# Fitting a minibinder to a cystatin-A-like protein

The binder covers a patch of strands on a cystatin-A-like protein from Poecilia, along with neighbouring loops and the edge of a helix. This surface mixes aromatic rings with polar and charged side chains.

Target sequence, possibly one domain of the protein: MANTGKVAPYIPIDPVIIWTKVNFSTAAVHVICDQVMLNVMKETGKNYKEFKAVFYMKSDIYKNYVIKVYVGNEKYLHLSVGLSASPSGEQVVILKGVQKDHKWNDDLIPFNYEN

Starting binder, 77 residues: NKFLKQIKEQFKEQFEEYEEKLEKSDSDAAKKFEEMYDEVMSLKGSGNDEKFFREMIDILEAMQEMLEEVEEKEEKQ

In silico complex, binder last:
Amino acid sequence: MANTGKVAPYIPIDPVIIWTKVNFSTAAVHVICDQVMLNVMKETGKNYKEFKAVFYMKSDIYKNYVIKVYVGNEKYLHLSVGLSASPSGEQVVILKGVQKDHKWNDDLIPFNYEN
Amino acid sequence: NKFLKQIKEQFKEQFEEYEEKLEKSDSDAAKKFEEMYDEVMSLKGSGNDEKFFREMIDILEAMQEMLEEVEEKEEKQ
Repeated sequence: MANTGKVAPYIPIDPVIIWTKVNFSTAAVHVICDQVMLNVMKETGKNYKEFKAVFYMKSDIYKNYVIKVYVGNEKYLHLSVGLSASPSGEQVVILKGVQKDHKWNDDLIPFNYEN
Repeated sequence: NKFLKQIKEQFKEQFEEYEEKLEKSDSDAAKKFEEMYDEVMSLKGSGNDEKFFREMIDILEAMQEMLEEVEEKEEKQ
């Protein structure tokens, strides 16, 4: 039995199983973060001396990560990053949004500036 | 703060998992990380939760790097 009778395009609170809980960064998340660092610096106009992924959430359904990144001076970014496959099948990492000026204890909440 | 509570619980659980694994292959390193963990935990409530947070992350990353090195050596053996 599926609950498909009420589809609303703007239900911002989705089922809890769409996104994982917040987890400590892993080696894989560090790689993703490094791959978008230059795009983040272009978008924010800042050169970061520190750029370290500390926490993340992910959704396999959306093929997306939301990452908390330490950038020094007690400042953090929240990134939205999409994973896609190139025509050759290689994983492509796409920066979808940047939230600046977060603090260490700000909640990590899924977001996407493109929409 | 729910985020802070979750992170503190995850830090303890992740540290214990890494320490248990490291103890099997490099007991001296495991002991040194346990001392670092105890020192960081003694700073709890000293007035700067962010410093505590960043030090927790630094400890876990250092342990993760050592565990990757240990696992690489064991595969070659």

The target's strands present K52, V54, F55, Y70 and Y76, its loops F24 and W104, and its helix A27 and H30. The binder meets this surface with its first and third helices.

Every binding verdict here comes from scoring a predicted structure, so neither structures nor outcomes are measured. Each candidate is built from, and compared with, the best design so far, called the template. All mutations are in the binder.

## The aromatic patch and its rim

Candidate 1. In the binder's first helix, F3 rests against target V22, K68 and N105, while Q10 touches target F24 and hydrogen-bonds to the V22 backbone. How does predicted binding shift, if at all, with F3W/Q10I?

Prediction: It shifts upward, and this candidate becomes the template. W3 lies against target F55, W104 and N105 and hydrogen-bonds to D107, while I10 covers target V22 and F24. Binder F53 also gains contact with F24. Both mutations plausibly bury more nonpolar surface, but their contributions cannot be separated.

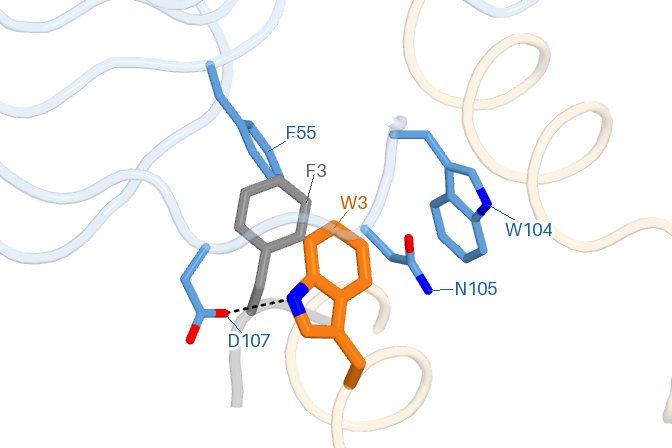
F3W with target F55, W104, N105 and D107, the old binder laid onto the new pose; close-ups show old side chains gray, new ones orange and target residues blue. Each close-up shows one of several predicted models, with close polar atoms joined by dashes; the discussion ignores those that don't recur across predictions.

Candidate 2. Binder E61, in the third helix, leans on target K52 and forms a salt bridge with it. What, in brief, is the expected binding consequence of E61D?

Prediction: Essentially unaltered binding, so the template stays. The shorter D61 keeps the salt bridge and exchanges its packing for a hydrogen bond to target H30, apparently an even trade.

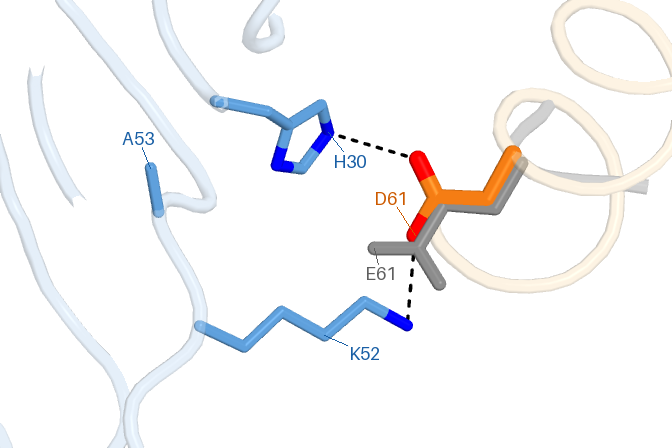
E61D with target H30, K52 and A53.

Candidate 3. Binder I7 touches target F55, and binder Q64 grazes target S25, T26, A27 and H30. Binder E50 sits against target E74, Y76 and W104, hydrogen-bonding to Y76. Does I7F/E50W/Q64L strengthen the modelled hold on the target?

Prediction: No, binding gets far weaker. The binder cannot be placed reliably, so its new contacts are unknown. Two bulkier side chains may crowd the interface, and E50's carboxylate is gone, but no single mutation can be blamed.

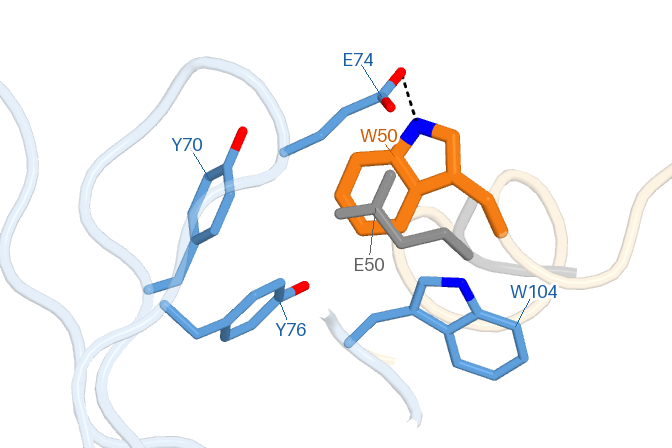
E50W with target Y70, E74, Y76 and W104.

Candidate 4. Binder F53, in the third helix, sits among target F24, V54, F55, Y76 and W104. True or false: F53M weakens predicted binding?

Prediction: False, binding becomes far stronger, and F53M joins the template. M53 keeps target F55, Y76 and W104. Binder W3 gains target V22 and K68 and swaps its hydrogen bond to D107 for one to the W104 backbone. Flexible, nonpolar methionine may fit between the rings more easily than phenylalanine, letting W3 settle.

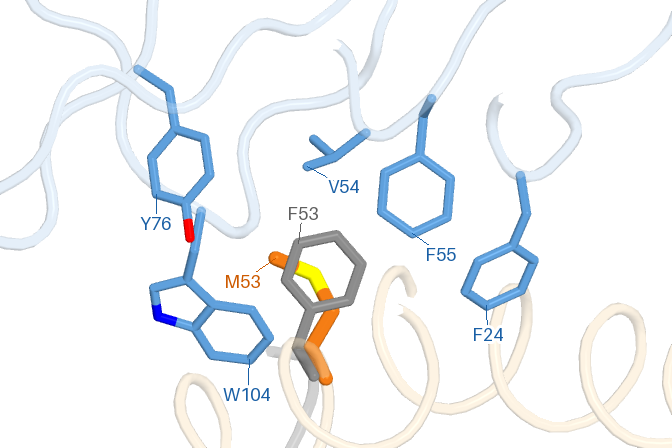
F53M with target F24, V54, F55, Y76 and W104.

Candidate 5. Binder M53 now nestles against target F55, Y76 and W104, and binder D58 forms a salt bridge with target K52. Which way, if any, does M53K/D58E move computed binding?

Prediction: Sharply downward. K53 retains only target W104, and E58 has no lasting partner. Binder M56 and I57 replace L4 and D49 against W104, and binder E50 loses its hydrogen bond to target Y76. Burying a charge among aromatic rings is probably costly, though the lost salt bridge may also matter.

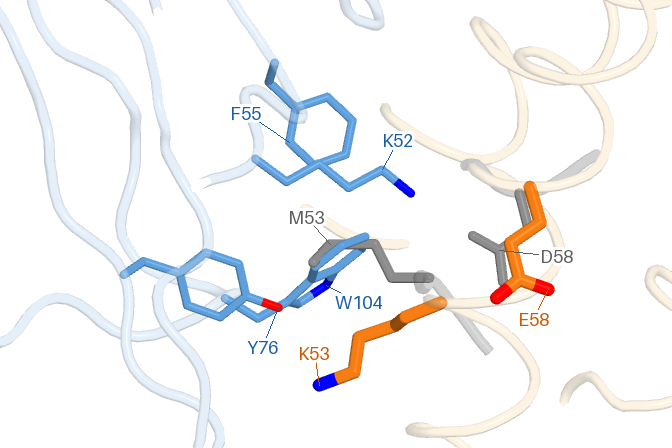
M53K/D58E with target K52, F55, Y76 and W104.

## The F24 loop and the polar contacts

Candidate 6. Binder N1 only brushes target W104 and N105, while F11, in the first helix, rests on target F24. How would you summarise the predicted effect of N1D/F11E?

Prediction: Greatly reduced binding. Neither new residue holds a target contact, and binder M56 loses touch with F24. Replacing an aromatic partner of F24 with a carboxylate is the likelier cause, although N1D is not tested separately.

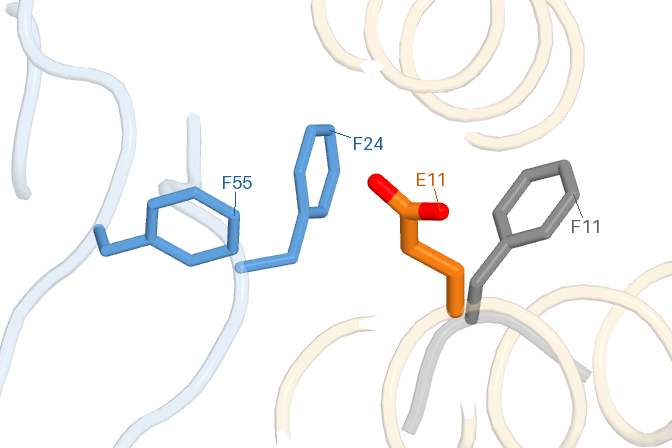
F11E with target F24 and F55.

Candidate 7. Binder Q14 and E55 have no consistent target contact, and E61 still pairs with target K52. Is Q14N/E55K/E61D expected to tighten the binder's hold?

Prediction: Yes, binding strengthens, and all three mutations enter the template. N14 hydrogen-bonds to target N23, which binder I10 now touches too. D61 engages target H30 and K52, while K55 finds no partner. Since E61D alone is neutral on an earlier template, the N14 bond is an attractive explanation, but the changed charge or the combination could contribute.

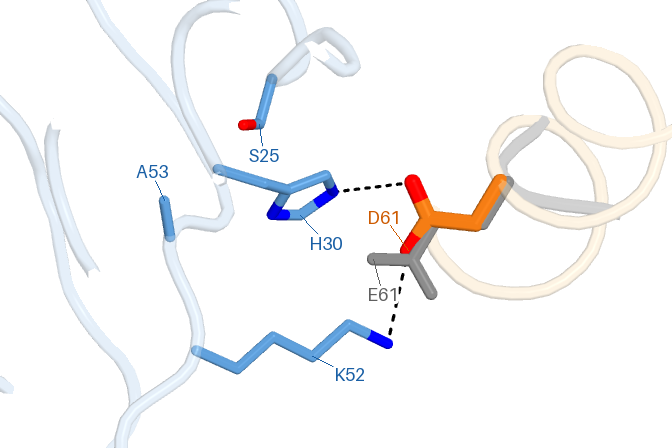
E61D with target S25, H30, K52 and A53.

Candidate 8. Binder E50 contacts target Y76 and W104 but lies near the like-charged E74. Binder D58 pairs with target K52, and binder Q64 now hydrogen-bonds to the backbone of target S25 and A27. True or false: E50K/D58N/Q64L gives a weaker binder in the model?

Prediction: True, a much weaker one. K50 merely skims target E74, N58 loses the salt bridge, and L64 hardly reaches target S25. Binder W3 and L4 lose target D107 and W104, respectively. Any relief of charge repulsion seems outweighed by the polar bonds given up.

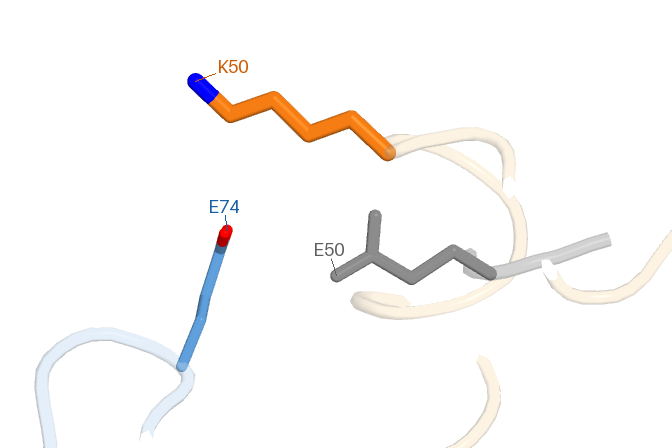
E50K with target E74, the old binder laid onto the new pose.

Candidate 9. Binder F11 touches target F24, binder E13 forms a salt bridge with target K21, and binder E50 meets target E74, Y76 and W104. How does modelled binding respond, if at all, to F11L/E13R/E50P?

Prediction: It falls steeply, and no dependable bound arrangement emerges. Chemistry suggests several causes: leucine removes a ring, arginine puts a positive charge near a lysine, and proline may distort the third helix.

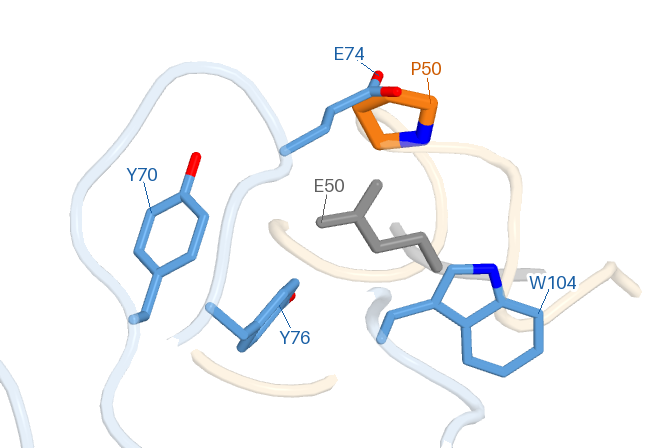
E50P with target Y70, E74, Y76 and W104, the variant laid onto the earlier design's pose.

Candidate 10. Binder F11 offers target F24 a plain aromatic ring. What is the computed consequence of F11Y, which adds a hydroxyl?

Prediction: Much reduced binding. Y11 still touches F24, but binder M56 no longer does, and binder Q64 loses its bond to the target S25 backbone. The hydroxyl may be hard to accommodate, displacing nearby contacts. This single mutation suggests that being aromatic is not enough here.

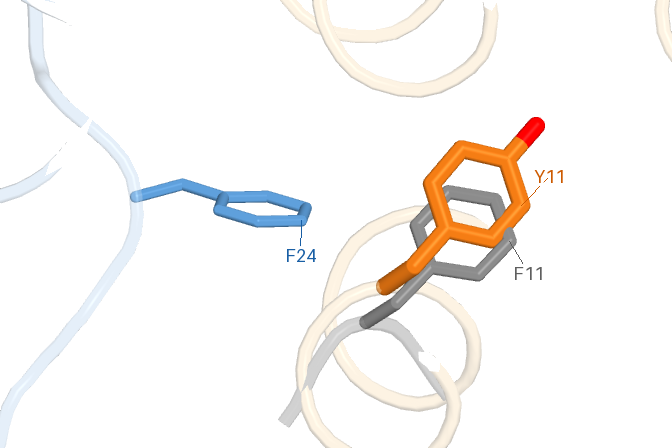
F11Y with target F24.

Candidate 11. Binder I7, I10 and M56 all contact target F24; I7 also meets target F55, and I10 target V22 and N23. Does I7W/I10L/M56F improve the predicted grip?

Prediction: No, binding weakens greatly. There is no trustworthy placement from which to read contacts. Two added rings and a differently branched side chain may overfill the space around F24.

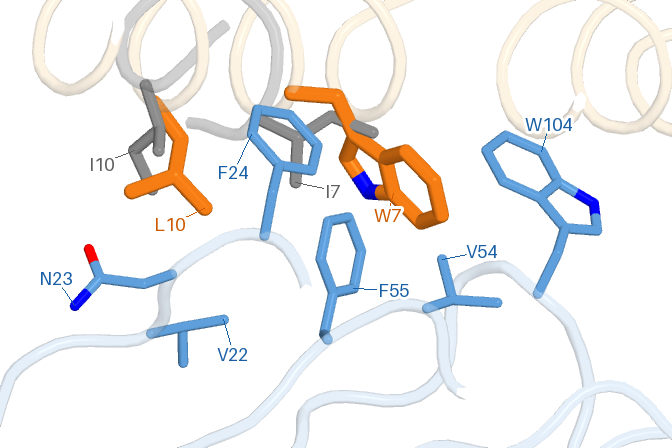
I7W/I10L with target V22, N23, F24, V54, F55 and W104.

Candidate 12. Binder N14 bonds to target N23, binder D61 to target H30 and K52, and binder Q64 to the target backbone at S25 and A27. True or false: N14V/D61T/Q64Y lowers expected binding?

Prediction: True, by a wide margin. V14 and T61 make no stable contacts, and Y64 lies against target T26 and A27 without the hydrogen bonds. Binder W3, E13 and M56 also lose target K68, K21 and F24, respectively. The new packing apparently cannot replace this polar network.

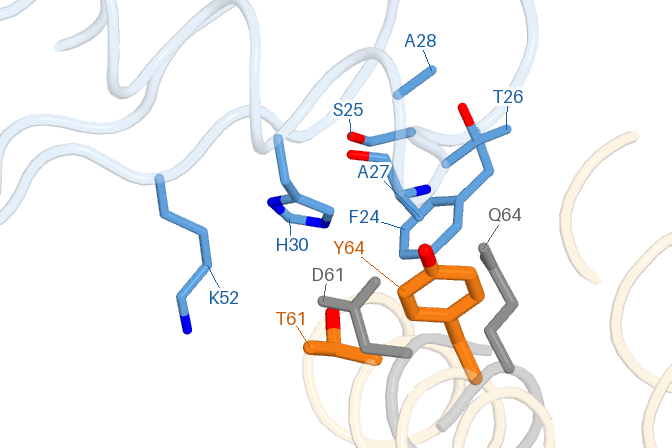
D61T/Q64Y with target residues including S25, T26, A27, H30 and K52.

## The strand face and the periphery

Candidate 13. Binder R54, in the third helix, lies against target Y70. Where, if anywhere, does R54L shift predicted binding?

Prediction: Downward. L54 loses Y70 and only grazes target Y76. Arginine's long side chain probably reaches a ring that the shorter, branched leucine cannot.

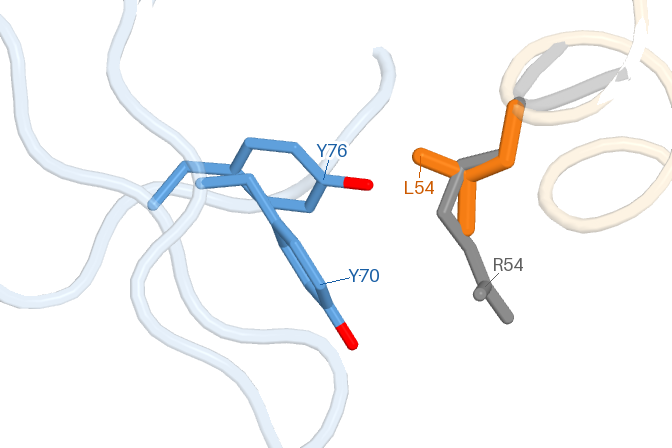
R54L with target Y70 and Y76.

Candidate 14. Binder W3 contacts target V22, F55, K68, W104, N105 and D107. Binder I57 sits on target F24, V54 and F55, and binder E68 brushes target A27. What does W3L/I57W/E68I mean for modelled binding?

Prediction: Severely reduced binding. L3 keeps only target N105, and I68 remains marginal. W57 touches target F24, H30, K52 and V54 and hydrogen-bonds to S25 and the A53 backbone. Despite some gains elsewhere, binder M56, D58 and D61 lose their links to target F24, K52 and H30, respectively. Leucine probably underfills W3's site, while W57 may displace its neighbours.

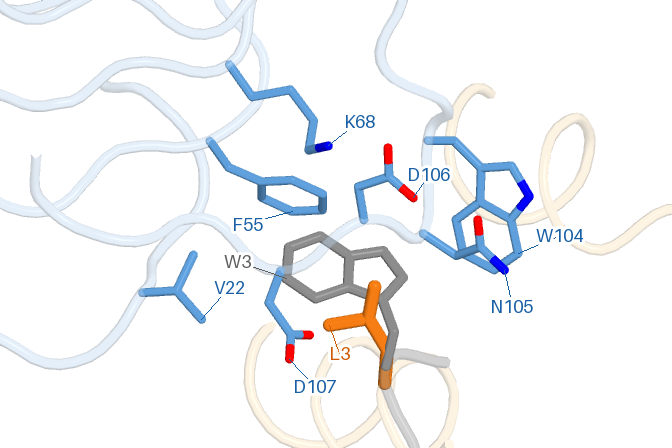
W3L with target V22, F55, K68, W104, N105, D106 and D107.

Candidate 15. Binder K2, in the first helix, and G45, in a loop, have no regular contact with the target. Does K2R/G45K strengthen computed binding?

Prediction: No, it stays roughly where it was, and the template is kept. Neither new side chain engages the target, which probably explains the indifference.

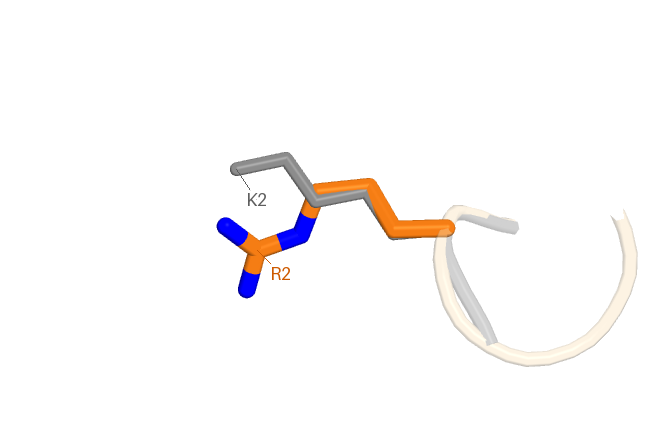
K2R, with no target residue close enough to draw.

Candidate 16. Binder N14, in the first helix, hydrogen-bonds to target N23. True or false: N14P is predicted to weaken binding?

Prediction: True, it becomes far weaker, and the binder's position is uncertain. Proline cannot make asparagine's side-chain bond and lacks the backbone hydrogen a helix uses, so it may also disturb the neighbouring contacts.

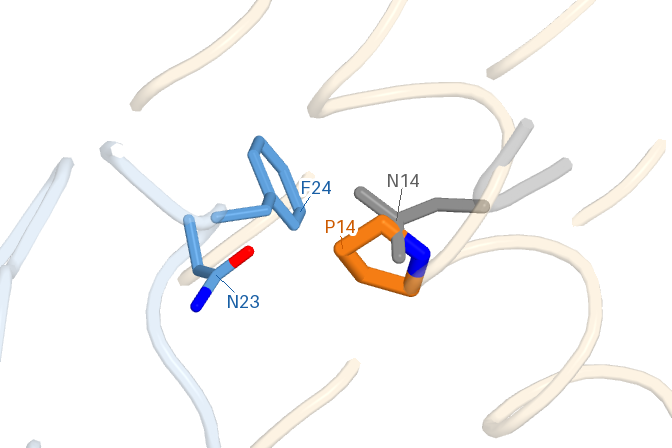
N14P with target N23 and F24.

## The whole interface

The best design is candidate 7, carrying F3W/Q10I/Q14N/F53M/E55K/E61D, and it is predicted to bind far better than the start.

Final binder: NKWLKQIKEIFKENFEEYEEKLEKSDSDAAKKFEEMYDEVMSLKGSGNDEKFMRKMIDILDAMQEMLEEVEEKEEKQ

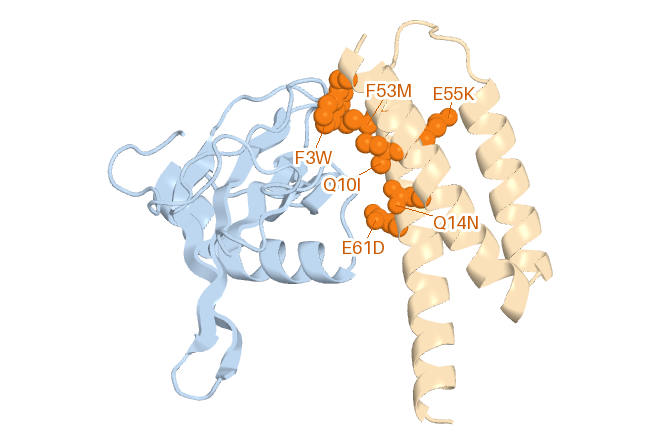
The final complex, with the target pale blue, the binder pale orange and side chains that differ from the start as orange spheres.

The predictions favor a closely fitted nonpolar core over target F24, F55, Y76 and W104. On the binder, that means tryptophan at 3, flexible methionine at 53 and phenylalanine at 11, with I7, I10, M56, I57 and L60 gathered around target F24. Single mutations support the choices at 11 and 53; the others rest on combined mutations or contacts alone.

Around that core, they favor a long side chain such as binder R54 for target Y70, and well-matched polar partners: binder E13 for target K21, N14 for N23, E50 for Y76, acids at 58 and 61 for K52, and Q64 for the S25 and A27 backbone. Either acid serves at 61, and binder positions 2 and 45 tolerate the changes tried.

The predictions argue against charges in the core, a hydroxyl at 11, proline in the contacting helices, bulky rings in place of the core isoleucines, and nonpolar replacements for the rim's hydrogen-bonding side chains.